Substitutions in a minibinder against a bacterial ParE-like toxin

The target is a bacterial protein containing a ParE-like toxin domain, and the sequence used here may cover only one domain of it.

Target sequence: MKHYTSSDFWELYWKLPIEIRELADKNYELLKENPRHPSIRLKRIEELWSARVGQNYRVIGIDAPDGIQWIWIGSHADYDKFIA

The starting binder is a helical minibinder of 93 residues: MRPETRELFERVLARLAEVQAAKAREGKTGNAALLAAMYRRTLRVKENPERYSERELVKVLKGMAEGMRNFAKDPKQRSLLAAIEAHERELNQ

Here is the predicted structure of the unmutated complex.
Amino acid sequence: MKHYTSSDFWELYWKLPIEIRELADKNYELLKENPRHPSIRLKRIEELWSARVGQNYRVIGIDAPDGIQWIWIGSHADYDKFIA
Amino acid sequence: MRPETRELFERVLARLAEVQAAKAREGKTGNAALLAAMYRRTLRVKENPERYSERELVKVLKGMAEGMRNFAKDPKQRSLLAAIEAHERELNQ
């Protein structure tokens, strides 16, 4: 399973606090090593993928032919609006 | 579903489609894909209203309108959210 990131994702990423960016980087490495790592909580919700970045942040992805393209990162509060 | 709630679903769906098209024209394909997913979920809820209470239906509308503010900040967005909130207040009387 391959992982990609969109330019939209990076625009959001750079607006995050440095601690969250560092945690996102760590979680990306964990995801590549073990997609089922308990800290990641990778799951599918309809046409979307979601995963955790710590307690208060989430990432959203969409299907790619050979994996997932990550398109959004932000607070859990904002994430809940999309999942409604 | 109450007629007022159905009208709000139609307004939210129209706005989602409009914002998605704008993001696609801007080349923001990730944003457009997320908005398309929001559209499909909103439509599924609208077409299966028996699975939800009126309060749950309004909660979906409110969440989608609030979520769209991450992508669109024009007066239409404020007006839509205000209309949903007014309807929510009427249901809570």

The site on the target combines nonpolar and charged surface. Leu48, Ile60, Ile62, Ile71 and Trp72 lie in strands and, with the helical Phe82 and Ile83, supply the hydrophobic part. Asp8, Glu11, Asp78 and Lys81 sit in helices, while Ser6, Glu46, Glu47 and Ala84 sit in loops.

The starting binder meets this site with helices 2 and 3. On helix 2, Gly30 and Asn31 hydrogen bond to target Asp8 through their backbone, and Ala33, Leu34, Ala37 and Met38 lie against the hydrophobic residues. Further along, Arg40, Arg41 and Arg44 form salt bridges with the target's Glu46 and Glu47 pair. On helix 3, Glu66 rests against target Lys81 and Phe71 against target Phe82.

All structures and binding changes here are computed, and none is confirmed by measurement. Each variant carries a substitution in the binder and is compared with the baseline, the best design so far, beginning with the starting sequence.

With histidine 87 changed to tyrosine, the binder is predicted to bind the target as before. The position lies on helix 4, and neither ring makes a lasting contact with the target, which probably explains the indifference. His87 stays.

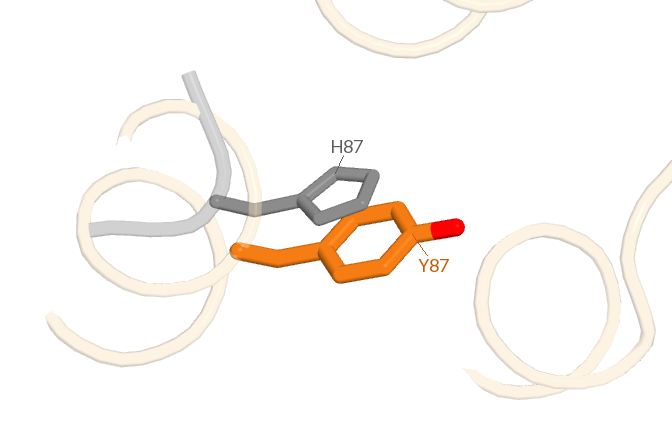
Histidine 87 to tyrosine, with the old side chain gray and the new one orange; target residues, blue in these close-ups, are too distant to be drawn here. In every panel, a dashed line is a polar contact in that particular model; the description keeps to bonds found in a majority of the models.

Glycine 63 to tryptophan is computed against the baseline, and the outcome is negative for binding. Gly63, on helix 3, only grazes target Lys81. The variant cannot be placed reliably on the target, so its contacts are unknown, though a bulky indole may simply not fit here. The substitution is dropped.

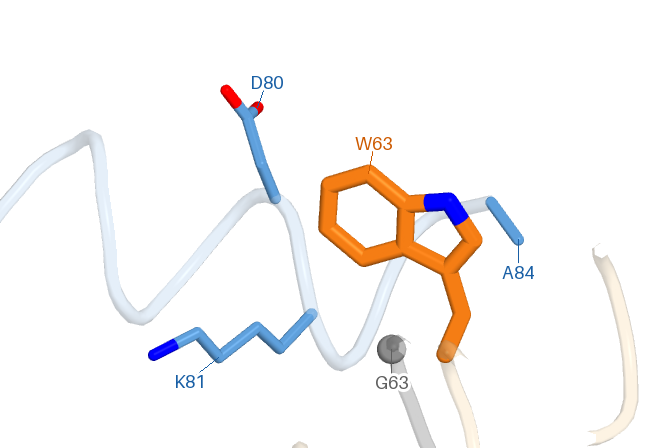
Glycine 63 to tryptophan, with target Asp80, Lys81 and Ala84.

Consider arginine 41 to tyrosine. Relative to the baseline, predicted affinity is sharply lowered. From helix 2, Arg41 forms a salt bridge with target Glu46, hydrogen bonds to the backbone of Ile83 and Ala84, and leans on Ile83. The tyrosine variant yields no dependable bound structure. A rigid, neutral ring is plausibly a poor replacement for a flexible cation between an acidic loop and the end of the target chain. Arg41 stays.

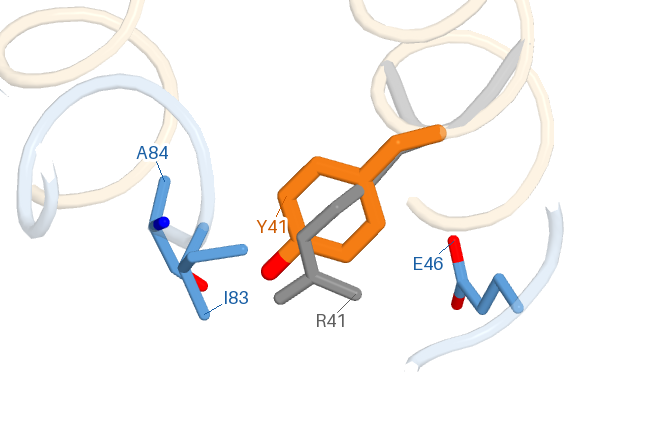
Arginine 41 to tyrosine, laid onto the baseline's pose, with target Glu46, Ile83 and Ala84.

Under asparagine 70 to phenylalanine, the interface is expected to become neither stronger nor weaker. Asn70, on helix 3, is in marginal contact with target Asp78 and Phe82, and the phenyl ring settles against both. The added contact brings no clear predicted gain, and the variant is not kept.

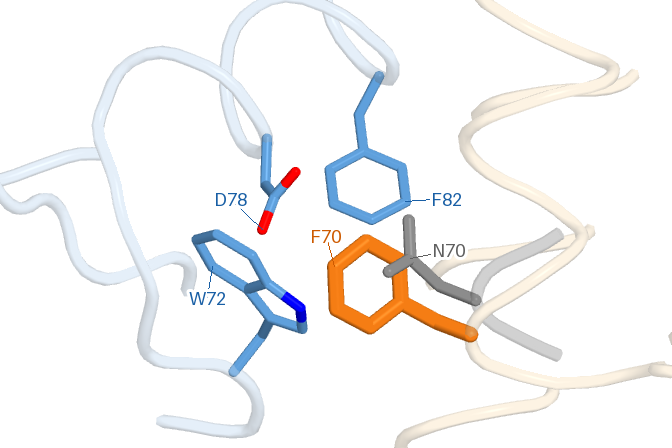
Asparagine 70 to phenylalanine, with target Trp72, Asp78 and Phe82.

Here methionine 64 to valine is examined, and modelled binding is essentially unaffected. Met64, on helix 3, brushes target Lys81 and Phe82, whereas the shorter valine brushes only Lys81. The faint contact with Phe82 seems to count for little. The baseline is unchanged.

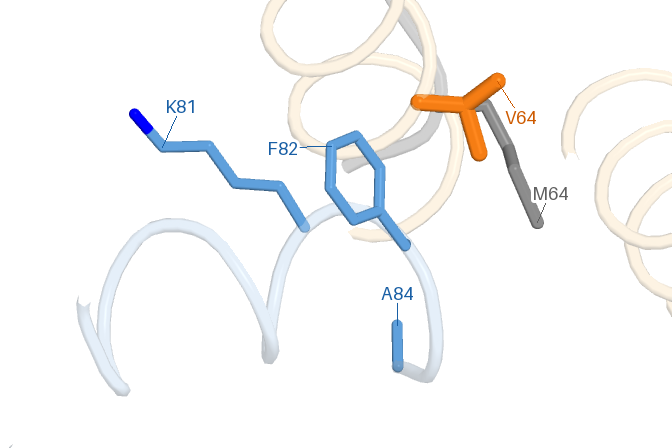
Methionine 64 to valine, with target Lys81, Phe82 and Ala84.

Once arginine 40 is changed to lysine, the binder is predicted to hold the target about as well as before. Arg40, on helix 2, lies along target Glu47 and forms a salt bridge with it. Lysine keeps the packing and the positive charge but loses the bridge, suggesting that this particular ion pair is dispensable. With nothing gained, Arg40 stays.

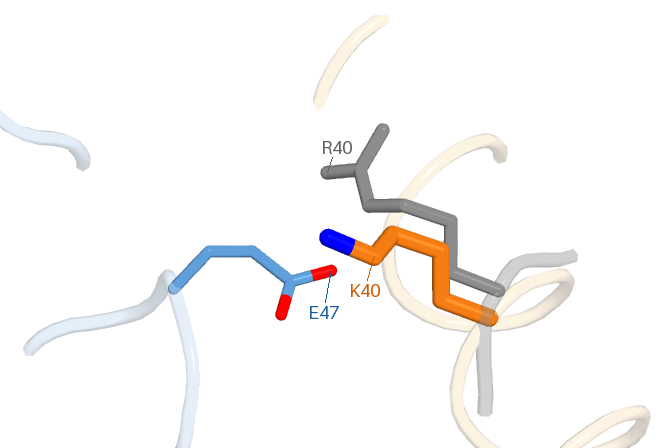
Arginine 40 to lysine, with target Glu47.

Computed against the baseline, leucine 34 to phenylalanine comes out negative for binding. Leu34, on helix 2, nestles against target Trp72 and Phe82. The variant's placement is too uncertain to read contacts from. Since both side chains are hydrophobic, shape is the likely problem: a broad, flat ring may not fit where a branched leucine does. Leu34 is retained.

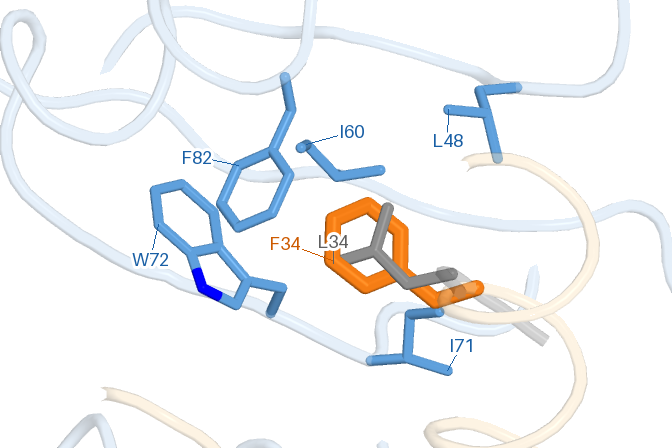
Leucine 34 to phenylalanine, with target Leu48, Ile60, Ile71, Trp72 and Phe82.

Consider arginine 41 to lysine. Predicted affinity is neither raised nor lowered. Lysine keeps the hydrogen bond to the backbone of target Ala84, but gives up the salt bridge to Glu46 and the contacts with Ile83. Read alongside the tyrosine variant, this suggests that a long, flexible, positive side chain matters more than arginine's full set of contacts. The baseline stands.

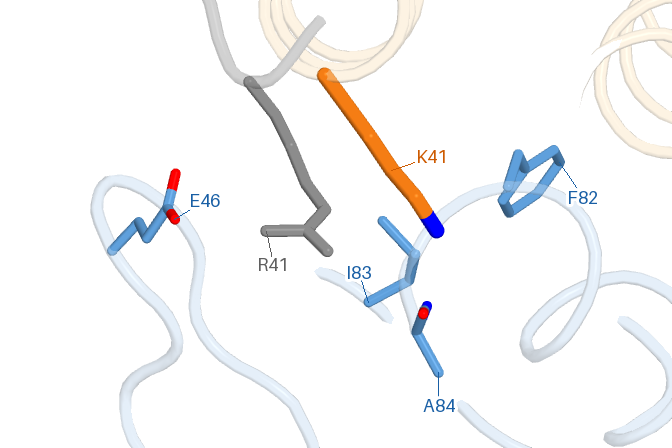
Arginine 41 to lysine, with target Glu46, Phe82, Ile83 and Ala84.

Under asparagine 70 to leucine, the interface is predicted to become much stronger. Where the polar amide hardly reaches target Asp78 and Phe82, leucine packs against both, although binder Arg41 loses its hydrogen bond to the backbone of target Ile83. Covering Phe82 with a nonpolar group is a plausible source of the gain. Yet phenylalanine reaches the same residues without benefit, so the contacts alone do not explain it, and leucine's smaller, branched shape may fit better. Leu70 enters the baseline.

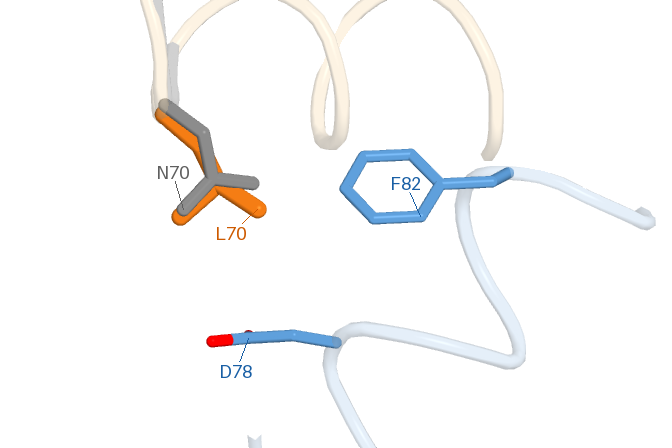
Asparagine 70 to leucine, with target Asp78 and Phe82.

Here glycine 30 to histidine is examined on the new baseline, and computed binding is greatly diminished. Gly30, at the start of helix 2, makes a backbone hydrogen bond to target Asp8. Histidine loses it and instead presses against target Ser6, Gln69 and Ile71. Binder Asn31 trades its backbone bond to Asp8 for another hydrogen bond to that residue, binder Lys28 loses a salt bridge with target Glu11, and Leu70 comes off target Asp78. New contacts from binder Leu34 to target Leu48 and from Arg41 to target Ile83 do not compensate. The ring probably displaces a helix end that needs to sit close, and Gly30 stays.

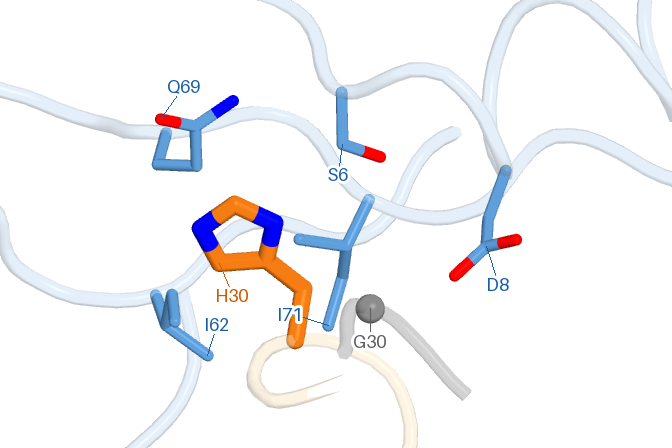
Glycine 30 to histidine, with target Ser6, Asp8, Ile62, Gln69 and Ile71.

With arginine 40 changed to glycine, the binder is expected to bind more loosely. Both the packing and the salt bridge with target Glu47 disappear. Because lysine is tolerated without the bridge, the cost more likely comes from losing the long side chain or its charge, or from glycine's tendency to destabilize a helix. The variant is set aside.

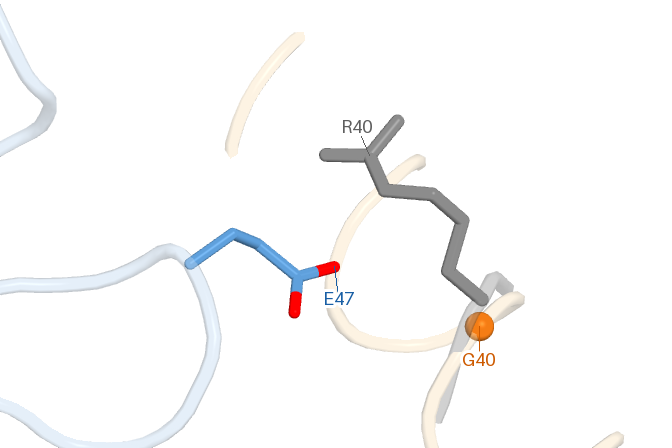
Arginine 40 to glycine, with target Glu47.

Asparagine 31 to aspartate is computed against the baseline, with a negative outcome for binding. The backbone hydrogen bond to target Asp8 survives, but where the neutral amide rests on Asp8, a carboxylate now sits close to it. The two side chains are nearly the same size, so repulsion between like charges is the natural inference. Asn31 stays.

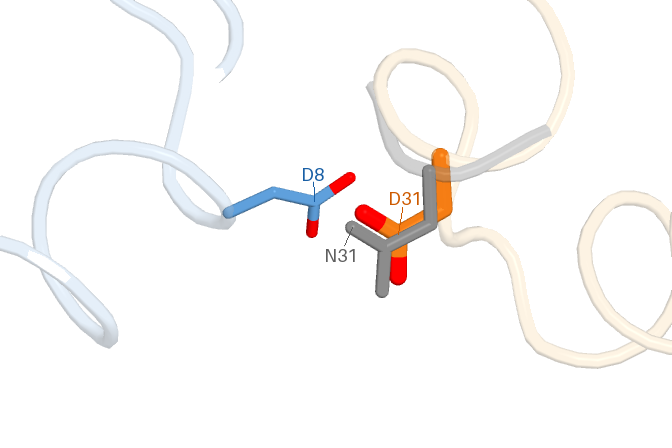
Asparagine 31 to aspartate, with target Asp8.

Consider alanine 33 to glutamine. Modelled affinity stays level with the baseline. Both residues lie against target Ile62, and binder Arg41 regains its hydrogen bond to the backbone of target Ile83. This helix 2 position appears to have room for a longer, polar side chain without profiting from it. Ala33 is kept.

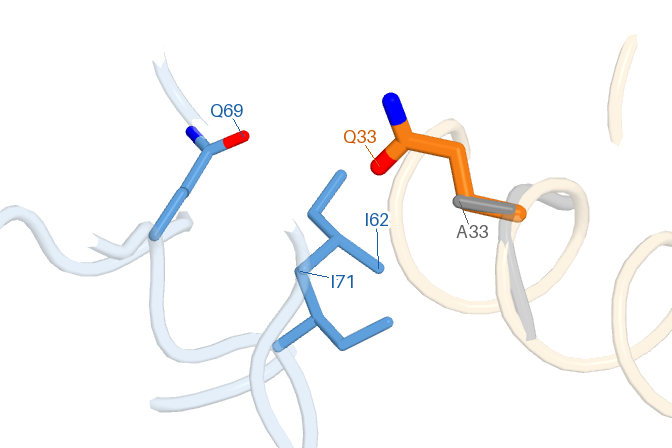
Alanine 33 to glutamine, with target Ile62, Gln69 and Ile71.

Under leucine 34 to aspartate, the interface is predicted to become far weaker. In the current baseline, Leu34 contacts target Ile60, Trp72 and Phe82, while the variant has no trustworthy bound arrangement. Aspartate presumably removes the hydrophobic packing and puts a charge where it is costly to take it out of water. Together with the phenylalanine result, this points to a need for both nonpolar character and a suitable shape. Leu34 stays.

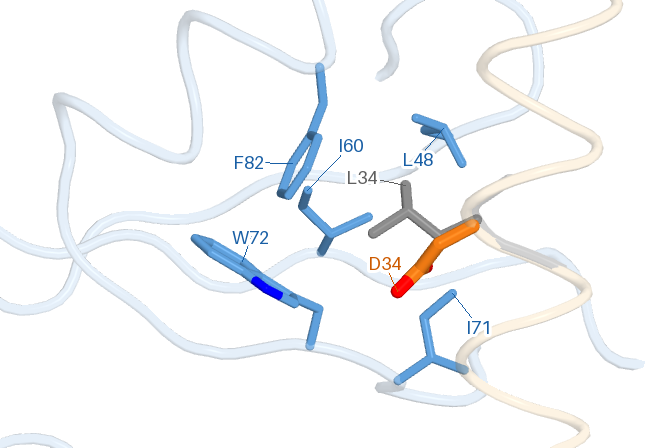
Leucine 34 to aspartate, laid onto the baseline's pose, with target Leu48, Ile60, Ile71, Trp72 and Phe82.

Here glycine 63 to tryptophan is examined again, now with Leu70 present, and predicted binding is greatly diminished. Glycine skims target Lys81 and Ala84, and tryptophan, for all its size, only skims Lys81. On helix 2, binder Arg41 and Arg44 lose their salt bridges to target Glu46 and Glu47 respectively, and Asn31 no longer rests on target Asp8. Meanwhile Leu34 picks up target Ile71, and Arg41 adds contacts with target Ile83 and Ala84. These scattered changes suggest that the indole shifts the whole binder. The variant is dropped.

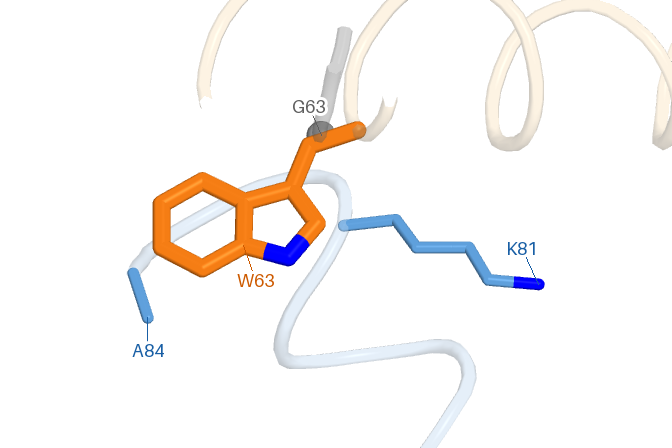
Glycine 63 to tryptophan, with target Lys81 and Ala84.

Once glycine 67 is changed to alanine, the binder is predicted to bind much more loosely. Gly67, on helix 3, lightly touches target Lys81 and Phe82. Alanine packs against both, and binder Arg41 recovers its bond to the backbone of target Ile83, so the contacts do not account for the loss. Possibly the helix passes too close to the target here to admit even a methyl group. Gly67 stays.

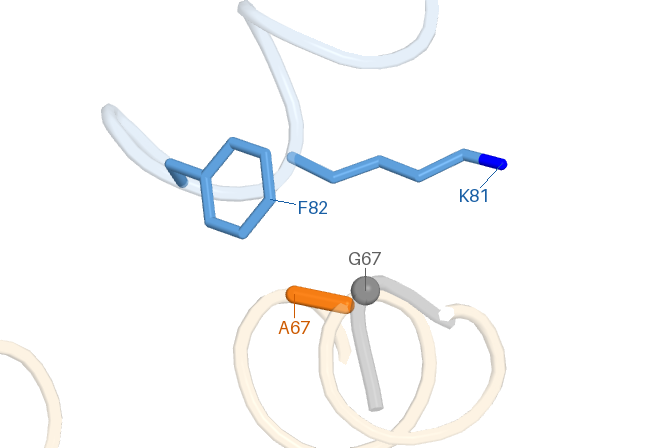
Glycine 67 to alanine, with target Lys81 and Phe82.

Computed against the baseline, valine 60 to isoleucine is negative for binding. Either side chain at this helix 3 position makes only glancing contact with target Ala84, so the contacts offer no explanation. Val60 is retained.

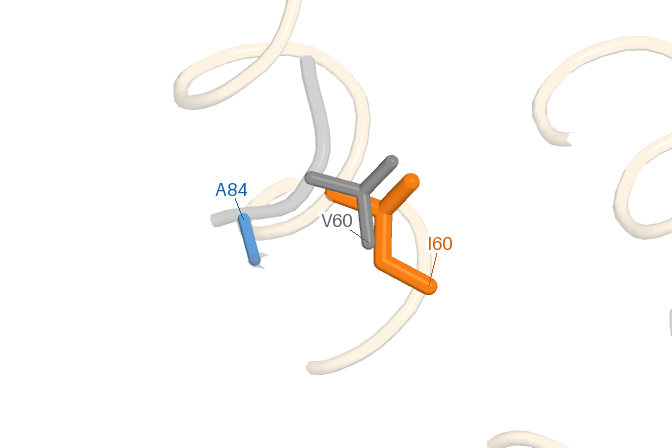
Valine 60 to isoleucine, with target Ala84.

Consider glycine 63 to alanine. Relative to the baseline, predicted affinity is raised. Glycine's faint contacts with target Lys81 and Ala84 give way to firmer packing against Lys81. A methyl group seems to fill a gap too small for tryptophan, and alanine may also steady helix 3. The same exchange is harmful one turn away at position 67, so local space probably matters more than helix preference alone. Ala63 joins Leu70 in the baseline.

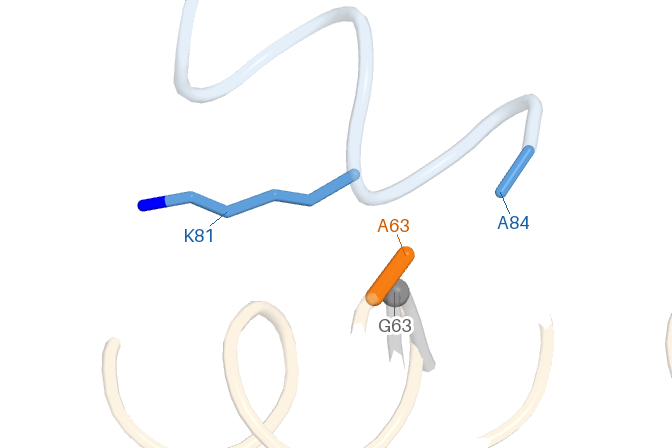
Glycine 63 to alanine, with target Lys81 and Ala84.

Under histidine 87 to tyrosine, repeated on this baseline, the interface is expected to be neither stronger nor weaker. Neither residue engages the target steadily from helix 4, just as before the changes to helix 3. His87 stays.

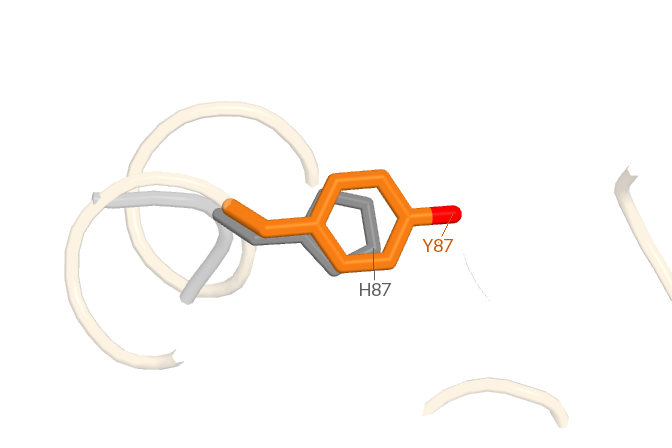
Histidine 87 to tyrosine, with no target residue near enough to be drawn.

The best design overall carries asparagine 70 to leucine and glycine 63 to alanine. It is predicted to bind far better than the starting binder, and its interface is modelled with confidence.

Final sequence: MRPETRELFERVLARLAEVQAAKAREGKTGNAALLAAMYRRTLRVKENPERYSERELVKVLKAMAEGMRLFAKDPKQRSLLAAIEAHERELNQ

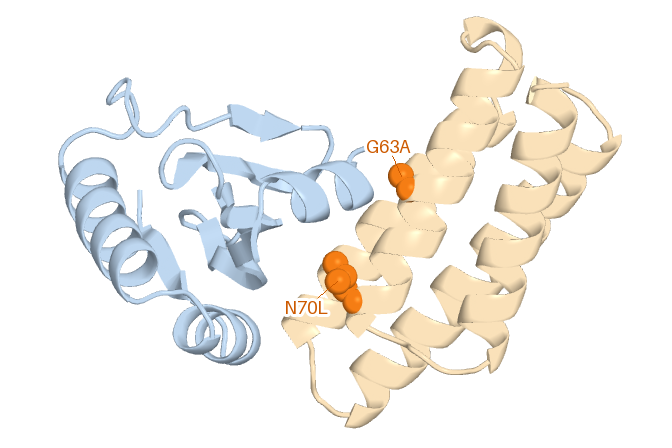
The whole final complex, with the target pale blue, the binder pale orange and the side chains that differ from the start as orange spheres.

The predictions favor a binder that lays helix 2 across the target's hydrophobic patch and complements the acidic residues at either end. At one end, they favor glycine at binder position 30 and neutral asparagine at 31, whose backbone bonds to target Asp8, while nearby Lys28 pairs with target Glu11. In the middle, they favor leucine at 34 against target Ile60, Trp72 and Phe82. At the other end, positions 40 and 41 suit long, positive side chains near target Glu47, Glu46 and Ala84, with lysine serving about as well as arginine at either one. Binder Lys28, Ala37, Met38, Arg44, Glu66 and Phe71 all contact the target, but their preferences are untested.

On helix 3, the predictions favor a close fit over target Asp78, Lys81 and Phe82, with alanine at binder position 63, glycine at 67 and leucine at 70, and they prefer valine to isoleucine at 60. They disfavor rings at 30, 34, 41 and 63, negative charge at 31 or 34, removal of the side chain at 40, and even a methyl group at 67. The substitutions tried at 33, 64 and 87 make little difference. Added contact alone is a poor guide on this surface, where the predicted gains come from modest aliphatic side chains placed where there appears to be room for them.